The starting design was a nanobody set against a bacterial methylphosphotriester-DNA--protein-cysteine S-methyltransferase, touching it with all three CDR loops. All structures and binding changes described here came from computational prediction, not from experiment. Residues are numbered sequentially along each chain, not by an antibody scheme.

Target: MIQNERIIDEYYKMLVEKNSKYEGIFFVGVKTTGIFCRPTCPAKKPKKENCEFFQTAKEATLASYRPCKRCQPVNYSPLS

Starting design: QVQLQESGGGLVQPGGSLRLSCAASGRTSSINVMSWFRQAPGKEREFVATANWRNGRTFYADSVQGRFTVSRDNAKNTVYLQMNSLKPEDTAVYYCAINLLESGYYEYDYWGQGTQVTVSS

Here is the predicted structure of the unmutated complex.
């Protein structure tokens, strides 16, 4: 889990912008729903205080977040 | 399907306490989180508190931190909201919401009908 506040601020900004250049760079766990997503997930963006950031889907899964069914962060293929 | 039933709402004086309950029935073996929301007239529905069934973590909105406590009873698939030091601004319809392990990003799969909480002198 990413704990550096400058990196957290950067990743939250990229999450809000849905920046595709960050695909595979981070995953967001939403504390209120217990779900983790890709940076470009089409769902509503969470509030910053409800976010935790991970470098890998495996880390997010080990932290008891489940993968989002909308963006499928575990099985994502960029060629889809 | 999952059914949610809130109870415990009512009229209370400022500074008083209420305890809300939300009982889940039906396909409840895959609960991920149960959360409380509230909506006052003319306002958007707002997050109040959440209980994560998988890791036991709880989270609160800033406006209720230190006054409200969420807890759960796994055997009854029930979440509770203990509301202390109630203020007139806590007046709202309180909703229970649940998502399951199969649910989508940011969304709750099922919502209760709501229970009215009124804080007035």
């Amino acid at each position: 889990m990413i704990q550096n506040e400058r990196i957290i601020d950067e990743y939250y900004k990229m999450l809000v912008e849905k920046n595709s250049k960050y695909e595979g760079i981070f995953f967001v766990g939403v504390k209120t729903t217990g779900i983790f997503c890709r940076p470009t997930c089409p769902a509503k963006k969470p509030k910053k205080e409800n976010c935790e950031f991970f470098q890998t889907a495996k880390e997010a899964t080990l932290a008891s977040y489940r993968p989002c069914k909308r963006c499928q962060p575990v099985n994502y293929s960029p060629l889809s | 399907q999952v059914q949610l039933q809130e109870s415990g709402g009512g009229l209370v004086q400022p500074g008083g306490s209420l305890r809300l309950s939300c009982a889940a029935s039906g396909r409840t073996s895959s609960i991920n989180v149960m959360s409380w929301f509230r909506q006052a007239p003319g306002k958007e529905r707002e997050f109040v508190a959440t209980a994560n069934w998988r890791n036991g973590r709880t989270f609160y909105a800033d406006s209720v931190q230190g006054r409200f406590t969420v807890s759960r009873d796994n055997a009854k698939n029930t979440v509770y909201l203990q509301m202390n030091s109630l203020k007139p601004e806590d007046t709202a319809v309180y909703y229970c919401a649940i998502n399951l392990l199969e649910s989508g990003y940011y969304e709750y799969d099922y919502w209760g009908q709501g229970t009215q909480v009124t804080v007035s002198s």

The nanobody gathered around the target's Thr32 and Thr33, in a loop leading into a strand at Gly34. Binder residues Asn32 (CDR1), Thr50 (CDR2), Asn99 and Tyr108 (CDR3) hydrogen-bonded to the backbone of this stretch, while Val33 and framework Phe47 rested against the threonines. Elsewhere in CDR2, Arg54 and Asn55 met target Ser64, Arg57 formed a salt bridge with target Glu52, and Phe59 lay against target Lys31. CDR3 also reached the target's Ala43, Arg66 and Lys69.

This design was the first template. Each candidate was made from the current template and succeeded it only by ranking better.

## Candidate 1

Val33Thr in CDR1, Thr50Tyr in CDR2 and Leu100Ser in CDR3 together ranked far worse. In the template, Val33 touched target Thr33, Thr50 bonded to the backbone of target Thr32, and Leu100's backbone bonded to target Arg66. The candidate had no reliable pose. A bulky tyrosine may have crowded the threonine loop, but the three effects could not be separated.

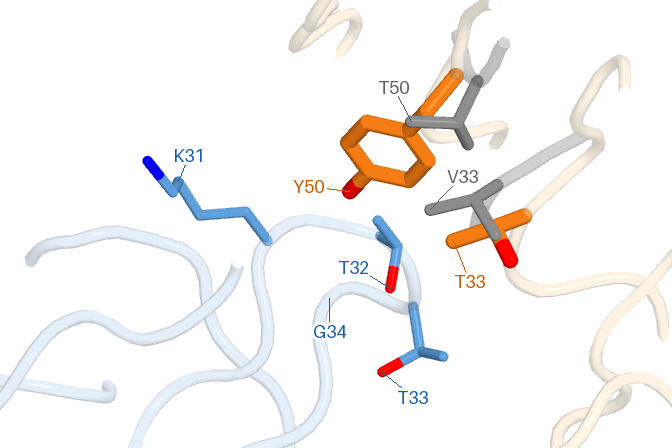
Thr50Tyr and Val33Thr near target Thr32 and Thr33, with old side chains gray, new ones orange and target residues blue. Only one of the repeated predictions is pictured each time, with dashes for its possible hydrogen bonds; the text counts only contacts that most of the models share.

## Candidate 2

Tyr105Ser, alone in CDR3, was predicted to be deleterious. The tyrosine had rested on target Ala43, and with serine the complex could not be modelled confidently. Losing the ring's broad packing surface was a plausible cost in this template.

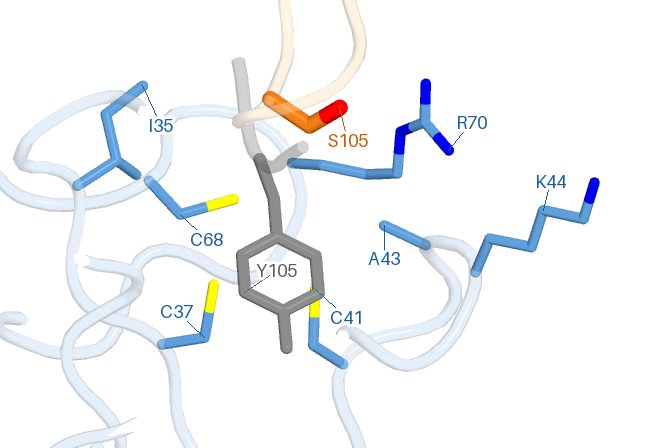
Tyr105Ser near target Ile35, Ala43 and Arg70.

## Candidate 3

Asn55Ser in CDR2, with Ser103Gly and Tyr105Ser in CDR3, ranked better and gave the new template. Ser103 had only grazed target Arg66 and Lys69, and Tyr105 had lain on Ala43. Now the backbones of Gly103 and Ser105 both hydrogen-bonded to Arg66, although Glu102 lost its backbone bond to Lys69. Ser55 touched target Ser64 more lightly than asparagine had, while binder Ser35 and Asn52 gained bonds to the backbones of target Thr32 and Ser64, respectively.

The effect of Tyr105Ser thus seemed to depend on its companions. Glycine's flexibility may have let CDR3 turn its backbone toward the arginine.

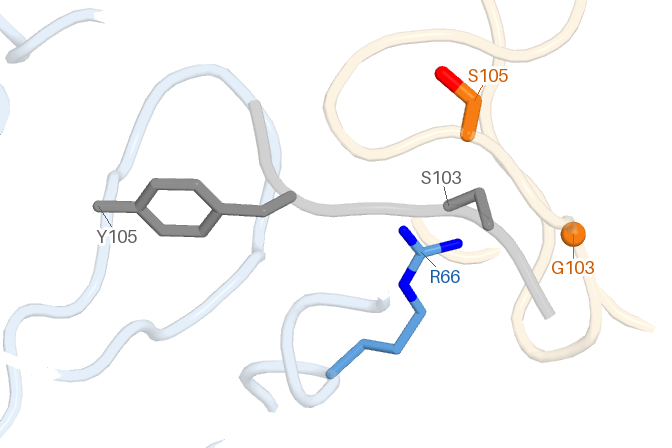
Tyr105Ser and Ser103Gly beside target Arg66, with the old binder laid onto the new pose.

## Candidate 4

With Asn32Ser in CDR1 and Gly103Ser and Ser105Asn in CDR3, the nanobody was predicted to bind much more weakly. No dependable pose emerged. Asn32 had bonded to the backbone of target Thr33 and Gly34, which a shorter serine might not reach, and the other replacements altered positions bonded to target Arg66.

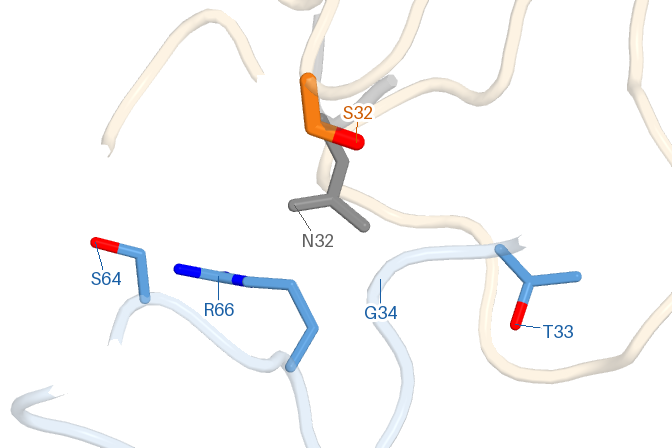
Asn32Ser near target Thr33, Gly34 and Arg66.

## Candidate 5

Ser35Gln, Thr50Ser and Tyr106Gln, one in each CDR, were predicted to be strongly deleterious. Ser35 and Thr50 had bonded to the backbone of target Thr32, and Tyr106 had contacted target Ala43 and Arg70. The pose became uncertain. Glutamine may have been too long at position 35, while serine at 50 lacked threonine's methyl group for packing.

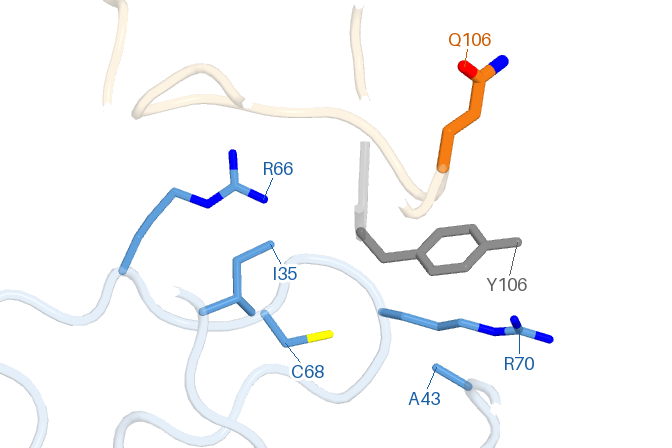
Tyr106Gln near target Ala43 and Arg70, with the candidate laid onto the template's pose.

## Candidate 6

The combination of Asn32His, Ser55Asn and Gly103Glu ranked worse. His32 kept the bond to target Gly34 and leaned on Arg66, but lost the bond to Thr33. Glu103 preserved the backbone bond to Arg66 without adding a salt bridge. Asn55 pressed more closely on target Ser64, yet binder Asn52 and Arg54 lost their bonds to that residue, suggesting a net cost in CDR2.

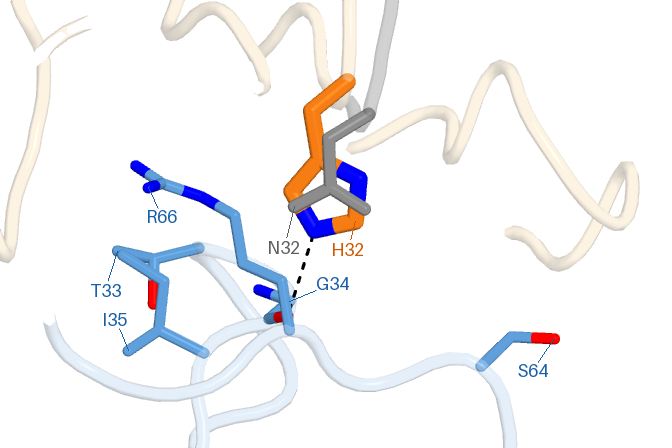
Asn32His near target Thr33, Gly34 and Arg66.

## Candidate 7

Ser55His and Phe59Met in CDR2, with Leu101Arg in CDR3, ranked far worse. The original residues had touched target Ser64 (lightly), Lys31 and Arg66, respectively. With no trustworthy pose, the cause remained open, though an arginine placed beside Arg66 could have been repelled by it.

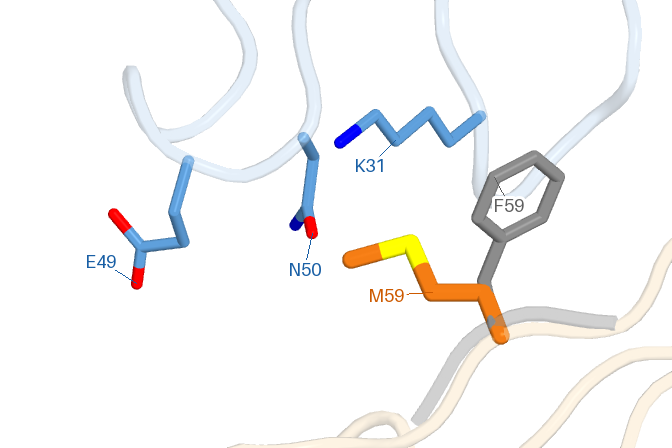
Phe59Met near target Lys31 and Asn50, with the candidate laid onto the template's pose.

## Candidate 8

The single CDR3 replacement Asp109Tyr was predicted to weaken binding greatly. Asp109 had only brushed target Arg66, so its contacts did not explain the effect, and the candidate lacked a credible pose. Its negative charge may have complemented the arginine or supported the shape of CDR3.

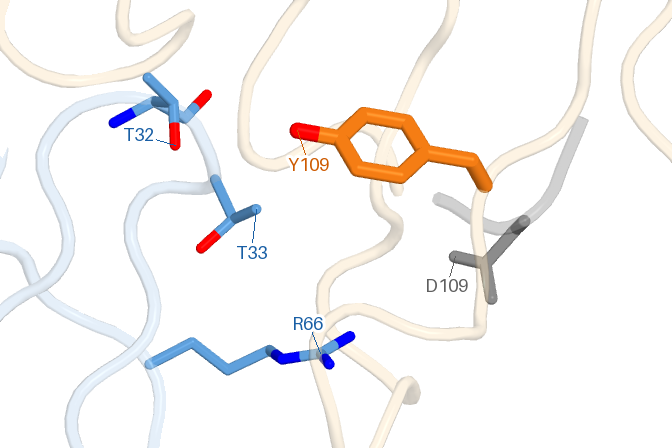
Asp109Tyr near target Thr33 and Arg66, with the candidate laid onto the template's pose.

## Candidate 9

Val33Ile, Arg57Gly and Ser105Tyr were together predicted to be deleterious. Isoleucine sat on target Thr33 as valine had, but glycine removed the salt bridge to target Glu52. Tyr105 traded the backbone bond to Arg66 for contact with target Lys69 and Arg70, and binder Asn32 lost its bond to Thr33. Extra packing by Phe59 apparently did not repay these polar losses.

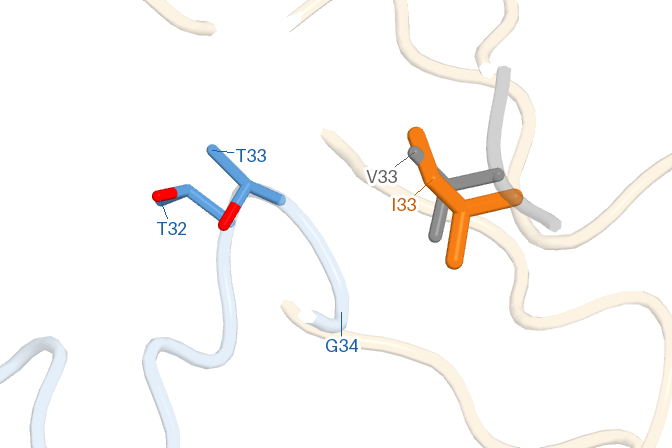
Val33Ile beside target Thr32, Thr33 and Gly34.

## Candidate 10

Ser35Lys, Phe59Leu and Gly104Phe ranked far below the template. Ser35 had bonded to the backbone of target Thr32, Phe59 had covered target Lys31, and Gly104 had skimmed target Lys69. No convincing pose was found. Large side chains at the formerly small positions 35 and 104 may have been hard to accommodate.

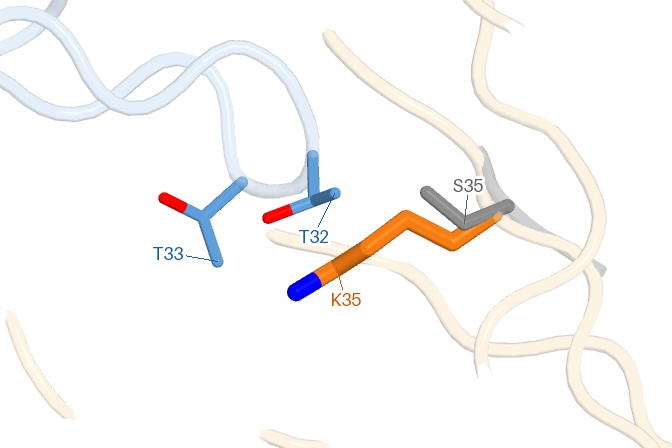
Ser35Lys near target Thr32 and Thr33, with the candidate laid onto the template's pose.

## Candidate 11

Three CDR3 replacements, Asn99Thr, Gly103Ser and Ser105Tyr, were predicted to be highly deleterious. Two reversed changes at positions bonded to target Arg66, and the third removed the amide that had bonded to the backbone of target Thr33. The shorter, branched threonine may have been a poor substitute, but the pose was too uncertain to tell.

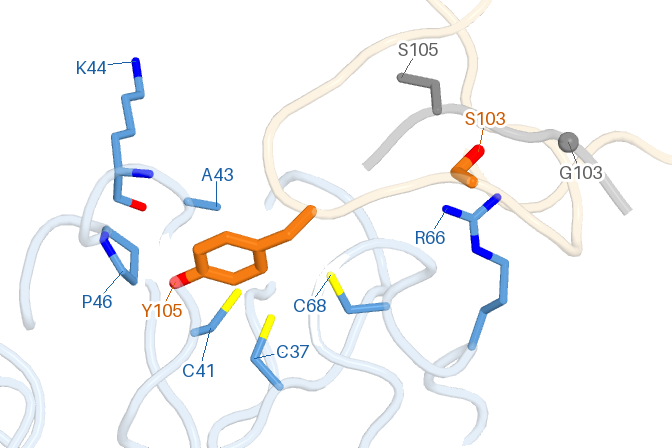
Ser105Tyr and Gly103Ser near target Ala43 and Arg66, with the candidate laid onto the template's pose.

## Candidate 12

A candidate carrying Ser55Asn, Arg57Gly and Gly103Ser was predicted to bind more weakly. Position 55 still only grazed target Ser64, the salt bridge to Glu52 disappeared, and Ser103 lost the bond to Arg66, merely brushing Lys69. Binder Asn32, Ser35 and Asn52 also lost bonds to the target backbone. New contacts from Phe59, Leu101 and Tyr106 seemed insufficient compensation.

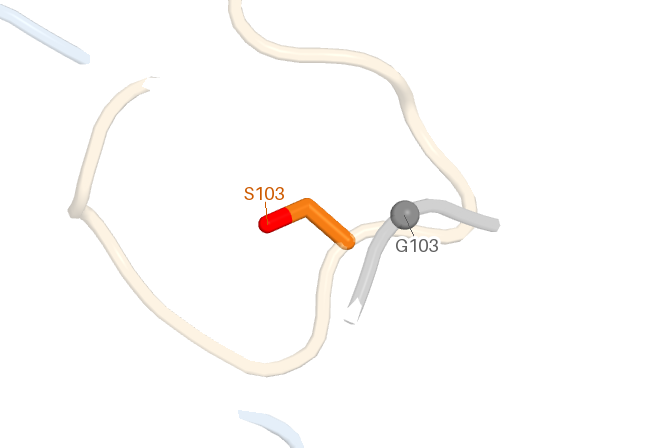
Gly103Ser, with the old binder laid onto the new pose and no target residue close enough to draw.

## Candidate 13

Leu100Phe in CDR3 was predicted to be beneficial on its own and was carried forward. Both residues bonded to target Arg66 through their backbone, and the ring added no direct contact. Binder Asn32, however, now packed against Arg66. The phenylalanine may have acted indirectly, by steadying the nanobody's loops.

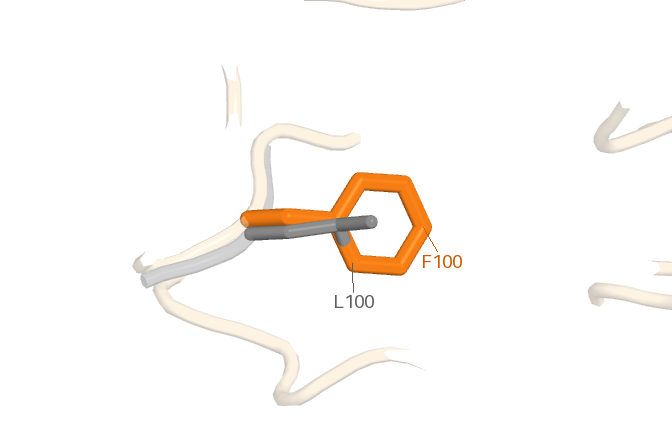
Leu100Phe, with no target residue close enough to draw.

## Candidate 14

Thr50Leu, Ser105Thr and Tyr106Leu ranked worse as a group. Leu106 moved beyond tyrosine's contact with Ala43 to reach target Val30, Thr33, Ile35 and Cys37. But Leu50, lacking a hydroxyl, could only pack against the threonines, and Thr105 lost the bond to Arg66. Binder Asn32 and Ser35 also lost bonds to the threonine loop. Wider hydrophobic contact and new bonds from Ser55, Arg57 and Leu101 apparently could not offset this.

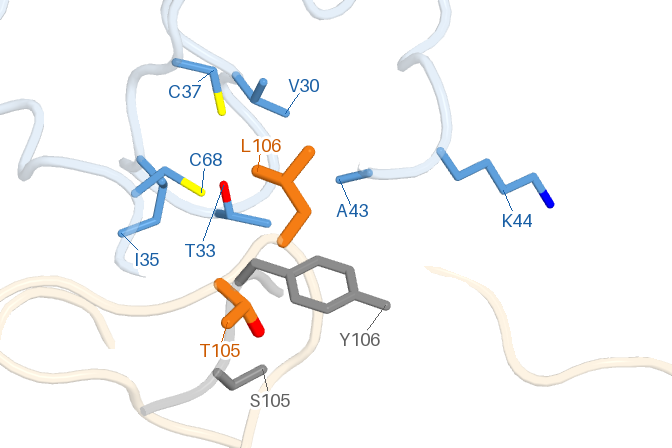
Tyr106Leu and Ser105Thr near target Val30, Ile35, Cys37 and Ala43.

## Candidate 15

With Ser55Gly in CDR2 and Glu102Asn and Tyr106Lys in CDR3, the nanobody was predicted to bind more tightly, and it became the template. Gly55 turned a glancing contact with target Ser64 into a backbone hydrogen bond, and Arg57 gained a bond to the backbone of target Ala63. Asn102 brushed target Lys69, where glutamate had made no stable contact. Lys106 gave up tyrosine's packing on Ala43 and Arg70 and only skimmed Arg66.

CDR3 also rearranged. Gly103 switched its bond from Arg66 to Lys69, Ser105 released Arg66, and Glu107 settled against target Thr33. A closer CDR2 fit may have contributed, but no replacement was tested alone.

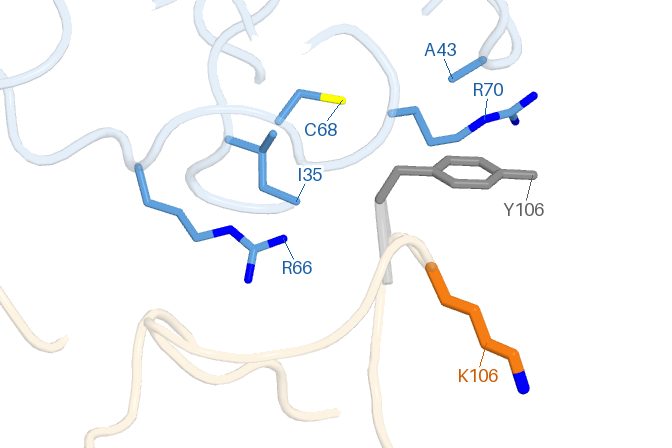
Tyr106Lys near target Ala43, Arg66 and Arg70.

## Candidate 16

Gly103Leu by itself ranked far worse. The backbone bond to target Lys69 vanished, leaving only faint contact with Arg66 and Lys69. This suggested that the CDR3 loop benefited from glycine's small size and freedom to bend, consistent with the earlier candidates that carried serine or glutamate here.

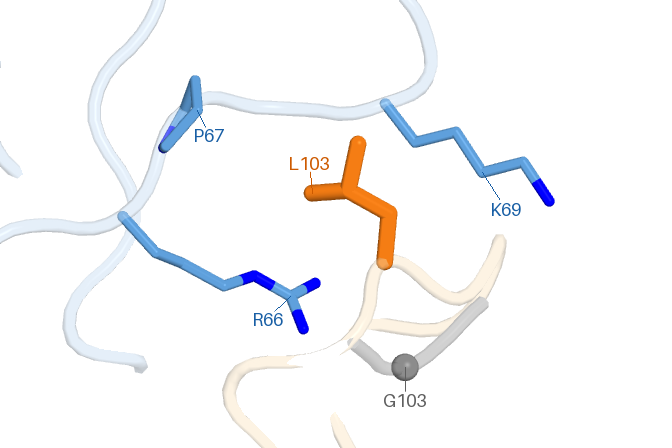
Gly103Leu near target Arg66, Pro67 and Lys69.

## Candidate 17

Phe100Met was predicted to be deleterious. The backbone bond to target Arg66 survived, but Arg57 lost its bond to Ala63, Gly103 lost its bond to Lys69, and binder Asp62 came close to the like-charged target Glu49. A rigid ring may have supported the binding geometry better than flexible methionine or smaller leucine.

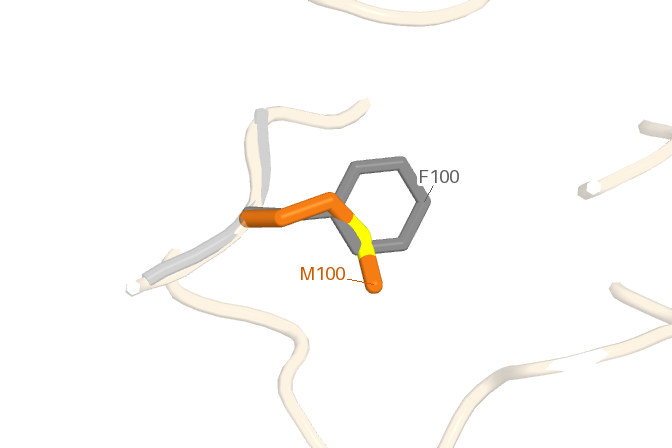
Phe100Met, with no target residue close enough to draw.

## The final design and what the target favored

Candidate 15 was the best overall. It carried Asn55Gly, Leu100Phe, Glu102Asn, Ser103Gly, Tyr105Ser and Tyr106Lys and ranked far better than the starting design, with moderate confidence in its predicted interface.

Final design: QVQLQESGGGLVQPGGSLRLSCAASGRTSSINVMSWFRQAPGKEREFVATANWRGGRTFYADSVQGRFTVSRDNAKNTVYLQMNSLKPEDTAVYYCAINFLNGGSKEYDYWGQGTQVTVSS

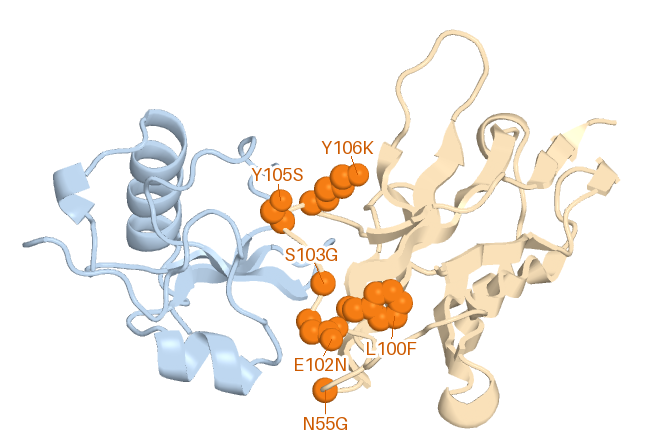
The whole final complex, with the target pale blue, the binder pale orange and side chains that differ from the start as orange spheres.

The predictions favored a binder that hydrogen-bonded to the target's backbone from Thr32 to Gly34. Compact polar side chains did this at binder Asn32, Ser35, Thr50 and Asn99, along with Tyr108, while Val33, Phe47 and Phe59 supplied packing on target Lys31 to Thr33. In CDR2, the favored arrangement had Asn52 and Gly55 bonding to target Ser64, and a long, positive Arg57 reaching Glu52 and Ala63. Most evidence for these positions came from grouped replacements or retained contacts.

Target Arg66 and Lys69 were best met by the CDR3 backbone, at positions 100, 103 and 104. Single replacements favored phenylalanine at 100, glycine over leucine at 103, and aspartate over tyrosine at 109. The predictions argued against adding bulk at the small positions, removing the Arg57 salt bridge, or trading hydrogen bonds to the threonine loop for more hydrophobic contact.